# Residue replacements in a nanobody against a Sel1 repeat protein

The target is a Sel1 repeat protein from Alphaproteobacteria.

Target sequence: MSFIAQIDDQMEQIIRLVHVDRAQGLKALQRLAEQGDRSAIDFLGRYLSEEEETTDLALPWLRKADEFASPDAAWNLAMIARGRGSVDEMRHWIDRAADLGEEDAAAIRENNYDVDAFLASLSE

Starting nanobody, numbered sequentially along the chain: QLQLVESGGGLVQAGGSLRLSCTASGSTRSMGWFRQGPGKEREFVAYIFVRDGATYYADSVKGRFTISRDNAKNTLYLQMNSLKSEDTAVYYCAAIPRDNPGLTVWGKGTRVTVSS

Predicted structure:
């Protein structure tokens, strides 16, 4: 989980605003994402995917972030597929994330796509 | 009522390092570090999403600070290296609770002073 998205001063202010005035922060974030800003697309997709009730709203944003070669978006899509029991889709997205440089995905692929074993090894 | 407890602040010389910790009493969807320097507005420092572990950094700290989380301990960390006098601030842990995602919960803050 080590790919670091590039963000600028505008996005820094939006992240701050999301925390001090949620409604205004999310409105500004969505507006920037709709304009095609890659950092806003990444952040909005993750924000929405943190809860099952908004995960379907997150999918178009995560797919758009994958079009920009975001390894974190591909990783998030893999974890959504895993939680929904879609094993073939999970492996597809793990491969995509690993190809884009996501280190955890690369390790999991090398260990036969065993996500549970990987997560258990972090608890040692 | 989610509670956040920060620790690890202190006085350090420029070029030095500190590690901040923040322990959450309940489930969160995302956590981050913010800071407020003397006479300034609170500003974003670093952020992490819990489910996928994605991280974001303010440009002023990128390459020097590392945010991380220990899921088992429900604890957020900020490793701060190559500290500068401009990093002097009260550092606040913030979280969006999973059970009330319309709120932001803030810690009381931990002071970091960087002397030249």
């Amino acid at each position: 989980m080590s790919f670091i998205a590039q963000i600028d001063d505008q996005m820094e202010q939006i992240i701050r605003l999301v925390h001090v005035d949620r409604a205004q922060g999310l409105k500004a974030l969505q507006r920037l994402a709709e304009q095609g800003d890659r950092s806003a697309i990444d952040f909005l997709g993750r924000y929405l995917s943190e809860e099952e009730e908004t995960t379907d709203l997150a999918l178009p944003w995560l797919r758009k972030a994958d079009e920009f070669a975001s390894p974190d978006a591909a990783w998030n899509l893999a974890m959504i597929a895993r939680g929904r029991g879609s094993v073939d889709e999970m492996r597809h997205w793990i491969d995509r994330a690993a190809d884009l440089g996501e280190e955890d995905a690369a390790a999991i692929r090398e260990n036969n796509y065993d996500v549970d074993a990987f997560l258990a090894s972090l608890s040692e | 009522q989610l509670q956040l407890v920060e620790s690890g602040g202190g006085l350090v010389q420029a070029g030095g390092s500190l590690r901040l910790s923040c322990t959450a009493s309940g489930s969160t969807r995302s956590m981050g570090w913010f800071r407020q320097g003397p006479g300034k507005e609170r500003e974003f420092v670093a952020y992490i999403f819990v489910r996928d572990g994605a991280t974001y950094y303010a440009d002023s700290v990128k390459g020097r600070f590392t945010i991380s989380r220990d899921n088992a301990k429900n604890t957020l960390y900020l490793q701060m290296n190559s500290l500068k006098s401009e990093d002097t601030a009260v550092y606040y842990c913030a979280a969006i609770p999973r059970d009330n995602p319309g709120l932001t919960v803030w810690g009381k803050g931990t002071r970091v002073t960087v002397s030249s």

All structures here were computed, so every effect on binding is a prediction rather than a measurement.

## 1. Phe49 to Tyr and Asp52 to Trp

In the binder's second binding loop, CDR2, Phe49 lay against target Phe43, Arg46, Tyr47 and Glu50, while Asp52 formed a salt bridge with target Arg46. Checked in silico, the Tyr49/Trp52 mutant looked like a large downgrade. It had no reliable pose. Added bulk or lost charge pairing may explain this, but neither replacement was isolated.

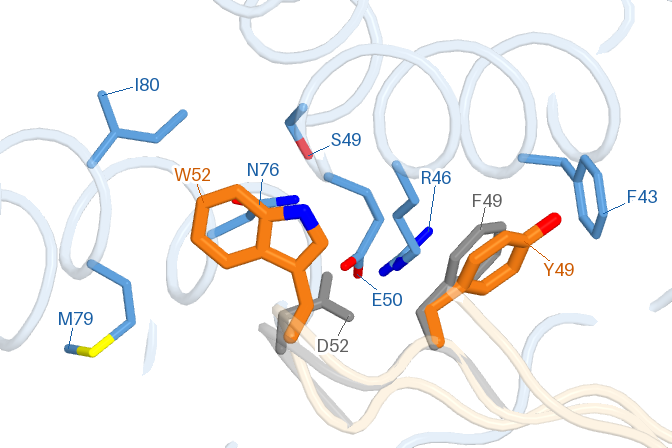
Phe49 to Tyr and Asp52 to Trp overlaid on the parent's pose, with old side chains gray, new ones orange and target residues, including Phe43 and Arg46, blue. These views use one predicted model apiece and draw its polar contacts as dashes; the discussion ignores those that don't recur across predictions.

## 2. Val50 to Ile

Binder Val50 only grazed target Glu50. The Ile50 mutant, built from the parent sequence, was predicted to be the weaker binder. Isoleucine made the same marginal contact, and binder Tyr56 gained a hydrogen bond to the backbone of target Asp42. These contacts did not explain the loss.

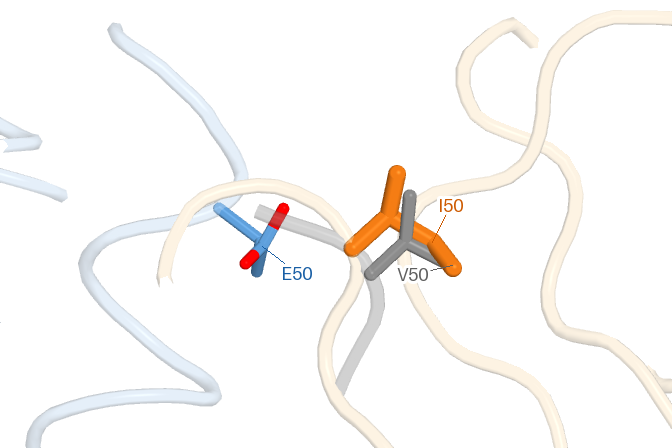
Val50 to Ile beside target Glu50.

## 3. Gly102 to Glu

Gly102, in the binder's CDR3, brushed target Arg22. For the Glu102 mutant, predicted binding strength grew, and it became the parent sequence. Although glutamate complements arginine in charge, the contact stayed marginal and no salt bridge appeared, leaving the cause uncertain.

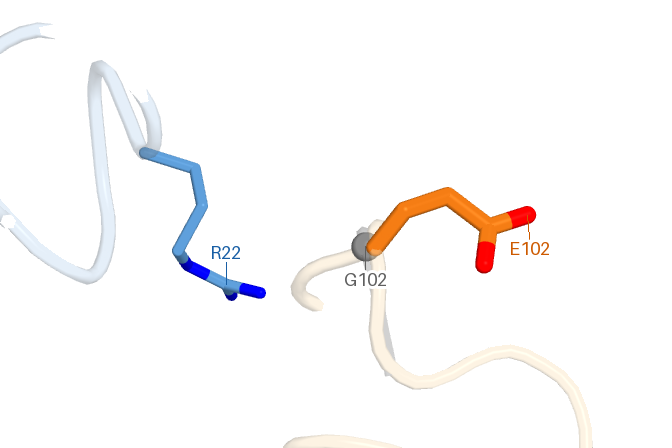
Gly102 to Glu beside target Arg22.

## 4. Arg51 to Ser and Glu102 to Ser

Binder Arg51 hydrogen-bonded to the backbone of target Ser49 and Glu50, while Glu102 skimmed target Arg22. In silico, serine at both positions looked like a major downgrade. The complex could not be modelled with confidence, and the two effects could not be separated.

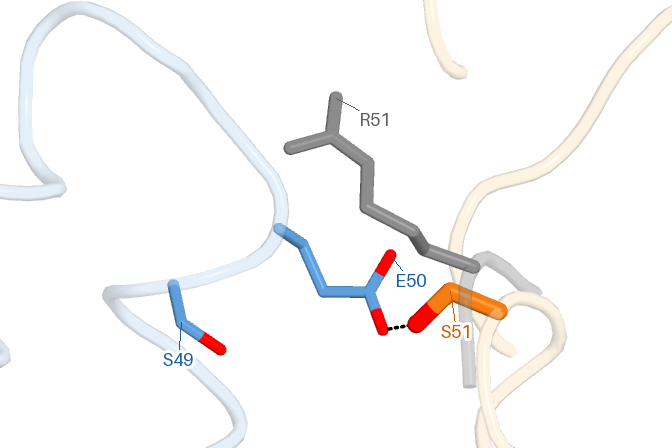
Arg51 to Ser near target Ser49 and Glu50.

## 5. Phe49 to Lys and Asp52 to Glu

Binder Phe49 touched target aromatics Phe43 and Tyr47, and Asp52 paired with target Arg46. Built from the parent sequence, the Lys49/Glu52 mutant was predicted to be much the weaker binder. No dependable pose emerged. Lysine may have suited the aromatic patch poorly, or the longer acid may have fitted badly.

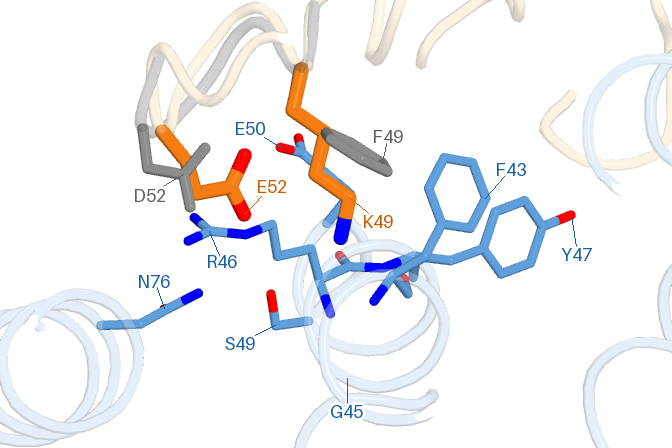
Phe49 to Lys and Asp52 to Glu overlaid on the parent's pose near target Phe43, Arg46 and Tyr47.

## 6. Val50 to Ile

With Glu102 now in the binder, Val50 still had only glancing contact with target Glu50. For the Ile50 mutant, predicted binding strength persisted, and the parent sequence was kept. The extra methyl group found no new partner.

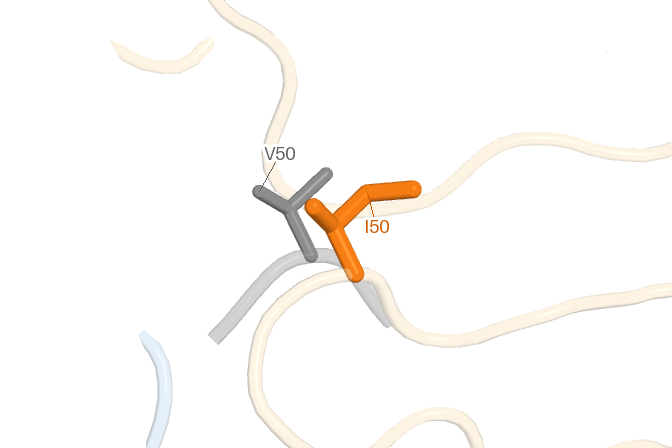
Val50 to Ile, with no target residue close enough to draw.

## 7. Arg29 to Asp

Arg29, in the binder's CDR1, formed a salt bridge with target Glu51 and hydrogen-bonded to the backbone of target Tyr47. Checked in silico, Asp29 looked like a severe downgrade. It placed a negative charge beside target Glu50 and Glu51, and binder Arg98 lost its salt bridge to Glu50. Repulsion was the likely cause.

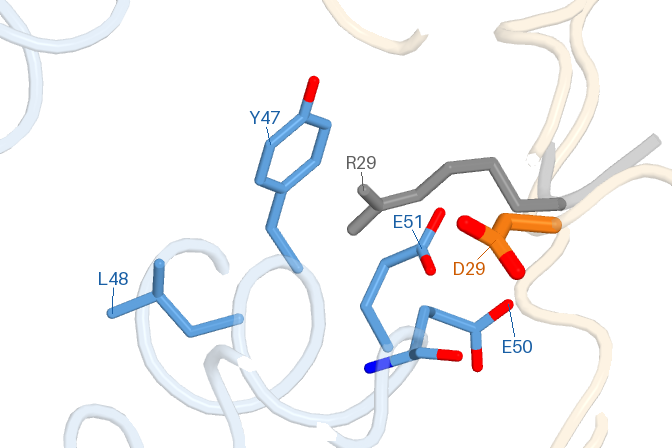
Arg29 to Asp near target Tyr47, Glu50 and Glu51.

## 8. Arg29 to Lys and Phe49 to Asn

Binder Arg29 and Phe49 both rested against target Tyr47 and Glu50. The Lys29/Asn49 mutant, made from the parent sequence, was computed to be a far weaker binder. Its placement was uncertain. Lysine kept the charge, casting suspicion on the lost aromatic ring, though either replacement could have been responsible.

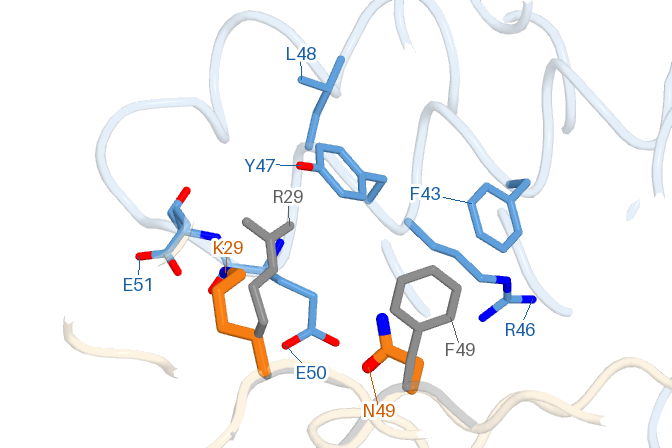
Arg29 to Lys and Phe49 to Asn overlaid on the parent's pose near target Phe43, Tyr47 and Glu51.

## 9. Leu103 to Trp

The backbone of binder Leu103, in CDR3, hydrogen-bonded to target Arg22. For the Trp103 mutant, predicted binding strength shrank. Despite gains elsewhere, that bond disappeared, along with binder Ile96's contact with target His19 and binder Arg98's salt bridge to target Glu50. The bulky ring may have shifted the loop.

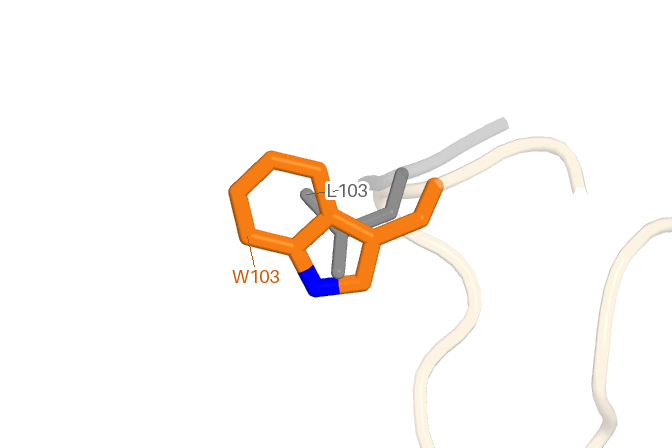
Leu103 to Trp, with no target residue within drawing range.

## 10. Arg51 to Ser

Binder Arg51 leaned on target Glu50 and bonded to the backbone there and at Ser49. Checked in silico, Ser51 alone looked like a wash and was not kept. Serine hydrogen-bonded to Glu50 through both backbone and side chain, apparently enough in this parent. Mutant 4's loss therefore probably involved Ser102, alone or in combination.

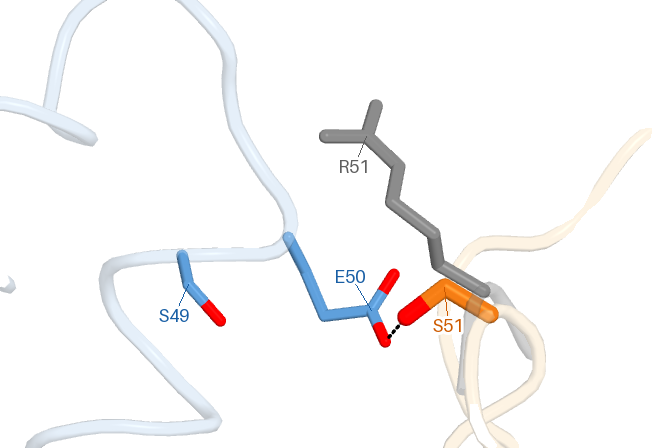
Arg51 to Ser beside target Ser49 and Glu50.

## 11. Val50 to Ile and Gly53 to Phe

In CDR2, Val50 grazed target Glu50, and Gly53 had no consistent partner. Built from the parent sequence, the Ile50/Phe53 mutant was predicted to be much the stronger binder, and both replacements were carried forward.

Phe53 reached target Leu119, the backbones of binder Ile50 and Ser30 bonded to target Glu50, and binder Asp52 settled against target Trp75 and Asn76. Binder Arg51 gave up some contact with Glu50. Since Ile50 alone had not helped, the new hydrophobic contact plausibly mattered, although Phe53 was never tested separately.

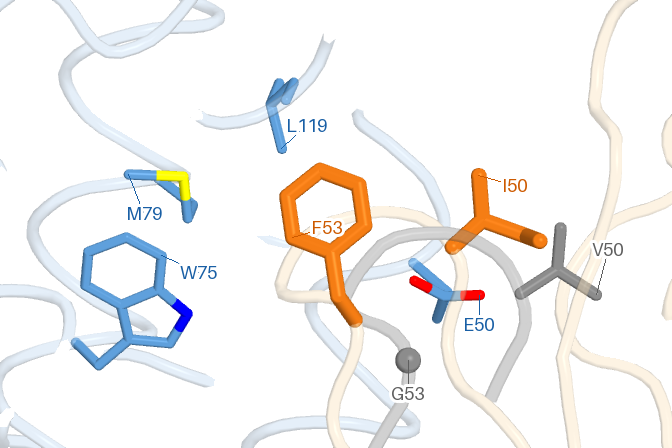
Val50 to Ile and Gly53 to Phe with target Glu50, Trp75, Met79 and Leu119.

## 12. Arg98 to Gly and Glu102 to Leu

In the new parent sequence, Arg98 had no persistent target contact, and Glu102's backbone bonded to target Arg22. For the Gly98/Leu102 mutant, predicted binding strength held steady, and neither replacement was kept. Gly98 found no partner and Leu102 only brushed Arg22, suggesting that an acid at 102 was not essential here.

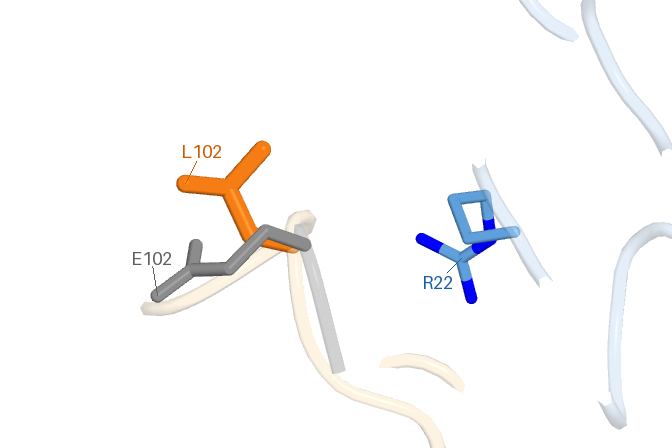
Glu102 to Leu beside target Arg22.

## 13. Tyr47 to Leu

Binder Tyr47, at the base of CDR2, lay against target His19 and Phe43 and hydrogen-bonded to the histidine. In silico, Leu47 looked like an upgrade, and it entered the parent sequence. Leucine kept both packing contacts without the hydrogen bond. Binder Ile96 gained contact with target Arg22, while Glu102 lost its bond there. A smaller nonpolar side chain may have fitted these helical residues better.

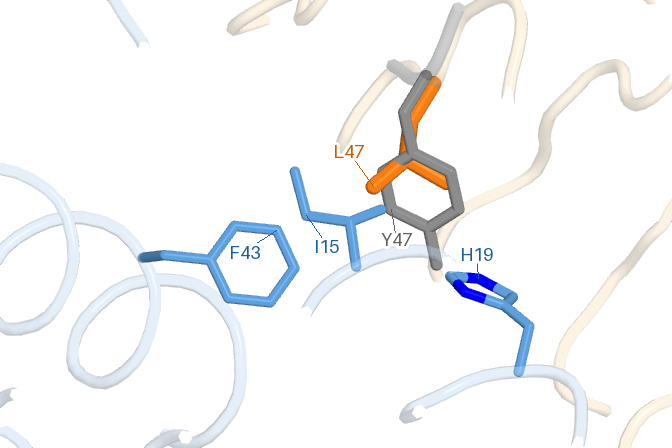
Binder Tyr47 to Leu among target Ile15, His19 and Phe43.

## 14. Pro101 to Gln

The backbone of binder Pro101, in CDR3, hydrogen-bonded to target Arg22. The Gln101 mutant was predicted to be neither stronger nor weaker than the parent sequence and was set aside. Glutamine merely skimmed Arg22, so that bond probably contributed little.

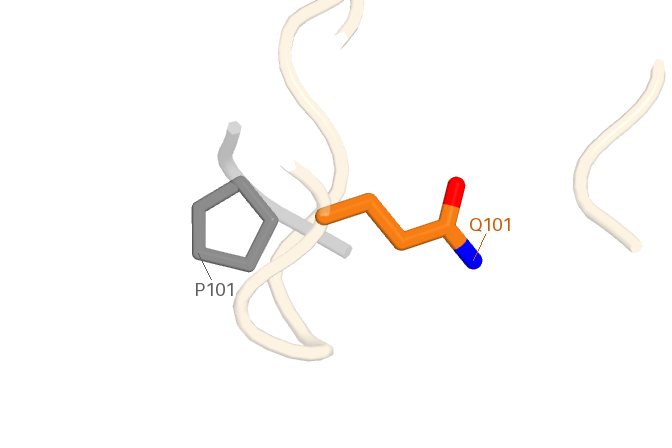
Pro101 to Gln, with no target residue near enough to show.

## 15. Arg29 to Trp and Tyr56 to Trp

Binder Arg29 paired with target Glu51. Binder Tyr56 lay against target Ala5, Ile7, Ile15 and Phe43 and hydrogen-bonded to Arg46. For the double tryptophan mutant, predicted binding strength shrank sharply. Trp29 kept its packing but had no salt bridge, and Trp56 reached target Met11, Ser39 and Asp42 but left Arg46. Broader packing apparently could not make up for the lost polar interactions.

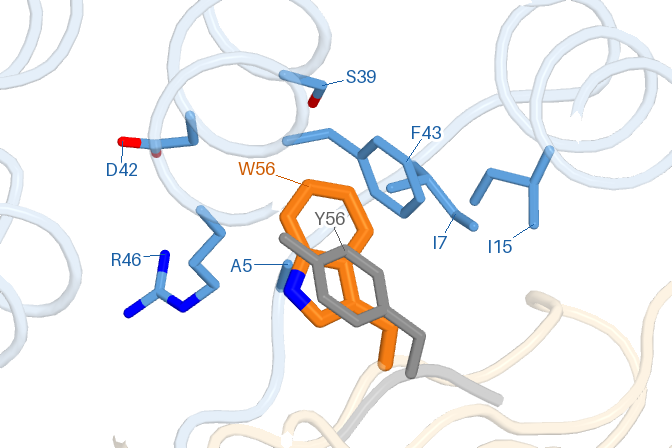
Tyr56 to Trp near target Ile7, Ile15, Phe43 and Arg46.

## 16. Arg51 to Ser

By now, binder Arg51 formed a salt bridge with target Glu52 and rested on target Met79 and Ile80. Checked in silico, Ser51 looked like a large downgrade. Serine offered only a hydrogen bond to target Glu50, and binder Ser30 and Ile50 lost their backbone bonds to that residue. A replacement tolerated in mutant 10 had become costly, probably because arginine had acquired new partners.

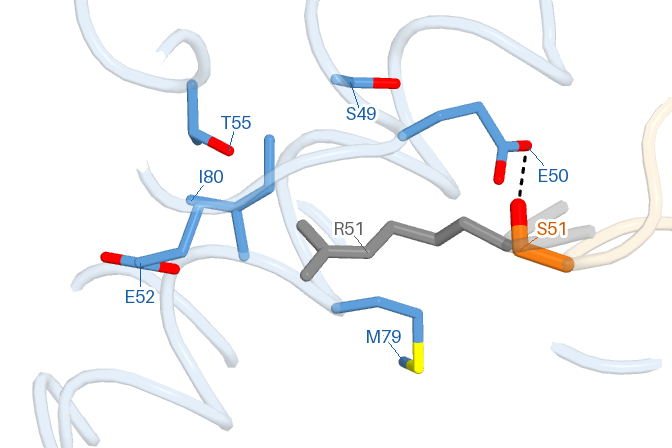
Arg51 to Ser with target Glu50, Glu52, Met79 and Ile80.

## 17. Arg51 to Asp

Binder Arg51 also bonded to target Ser49 and Glu50, close to its partner Glu52. Built from the parent sequence, the Asp51 mutant was predicted to be a far weaker binder. No trustworthy pose was found. A short acid would probably both miss the packing and repel the glutamates.

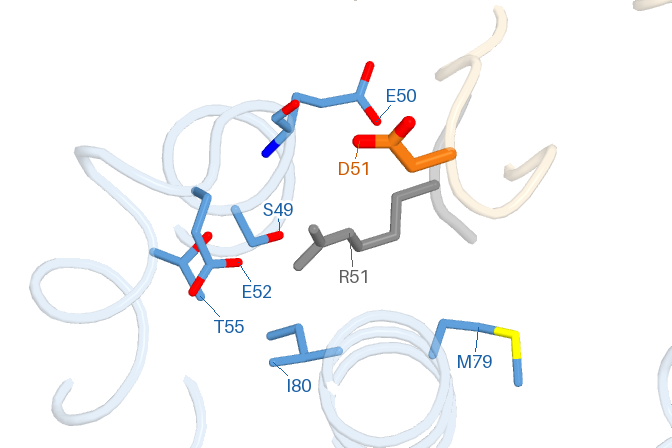
Arg51 to Asp overlaid on the parent's pose near target Glu50, Glu52 and Met79.

## 18. Ile48 to Leu

Binder Ile48, early in CDR2, made no lasting contact with the target. For the Leu48 mutant, predicted binding strength persisted, and the parent sequence stayed. Leucine found no partner either, consistent with a conservative replacement facing away from the interface.

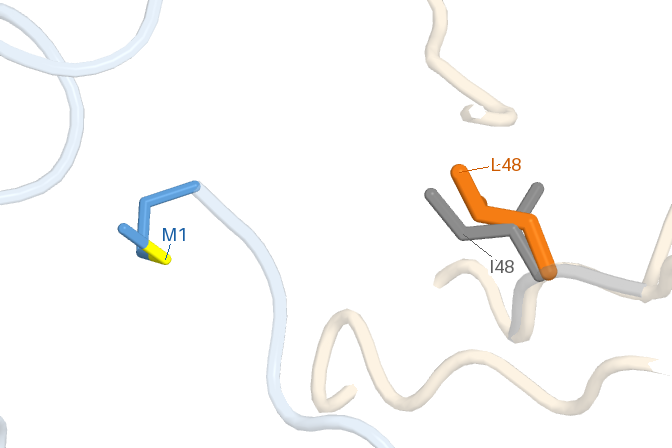
Ile48 to Leu with target Met1.

## 19. Arg29 to Tyr and Asp52 to Asn

Binder Arg29 and Asp52 formed salt bridges with target Glu51 and Arg46, respectively. In silico, the Tyr29/Asn52 mutant looked like a major downgrade. Both neutral residues still touched those partners, but Asn52 lacked aspartate's contacts with target Trp75 and Met79, and binder Arg51 left target Met79 and Ile80. Losing two charge pairs was a likely cause, with each one's share unknown.

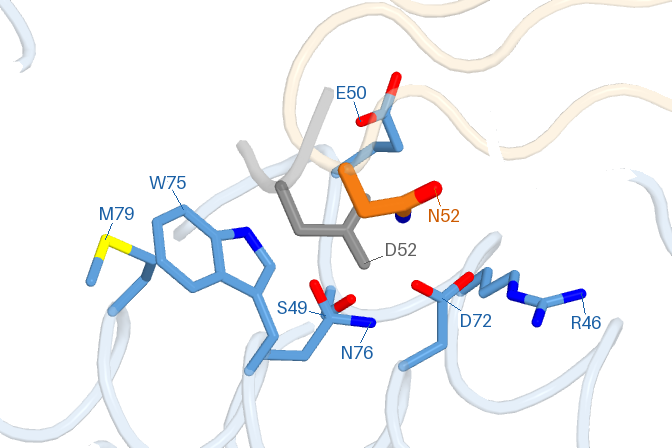
Asp52 to Asn near target Arg46, Trp75, Asn76 and Met79.

## What the predictions favor

The best design was mutant 13, carrying Tyr47 to Leu, Val50 to Ile, Gly53 to Phe and Gly102 to Glu. It was predicted to bind far better than the starting nanobody, with a confidently modelled interface.

Final sequence: QLQLVESGGGLVQAGGSLRLSCTASGSTRSMGWFRQGPGKEREFVALIFIRDFATYYADSVKGRFTISRDNAKNTLYLQMNSLKSEDTAVYYCAAIPRDNPELTVWGKGTRVTVSS

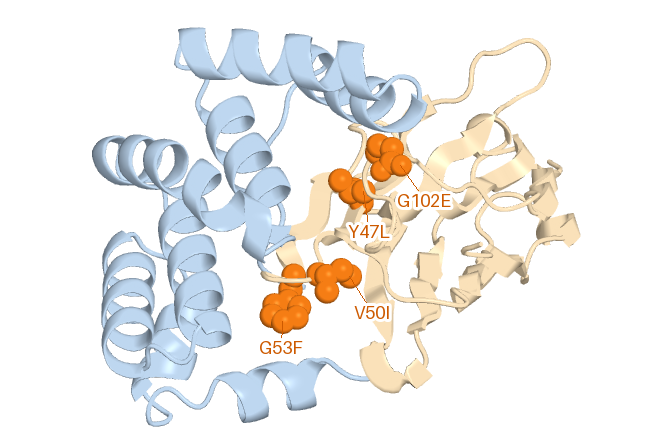
The final complex, with the target pale blue, the binder pale orange and side chains that differ from the start as orange spheres.

The predictions favor complementary charges: binder Arg29 and Arg51 facing the target's acidic stretch from Glu50 to Glu52, and binder Asp52 facing target Arg46. Around these, they favor nonpolar packing, with binder Leu47 on target His19 and Phe43, the aromatic Phe49 and Tyr56 on target Phe43 and Arg46, and Phe53, introduced alongside Ile50, on target Leu119. CDR3 covers target His19 and Arg22, where glutamate did better than glycine at binder position 102 for unclear reasons.

They disfavor acids at binder positions 29 and 51, tryptophan at 103, and serine at 51 once arginine there reaches target Glu52, Met79 and Ile80. Positions 49, 52 and 56 also look best preserved, although that evidence came only from paired replacements.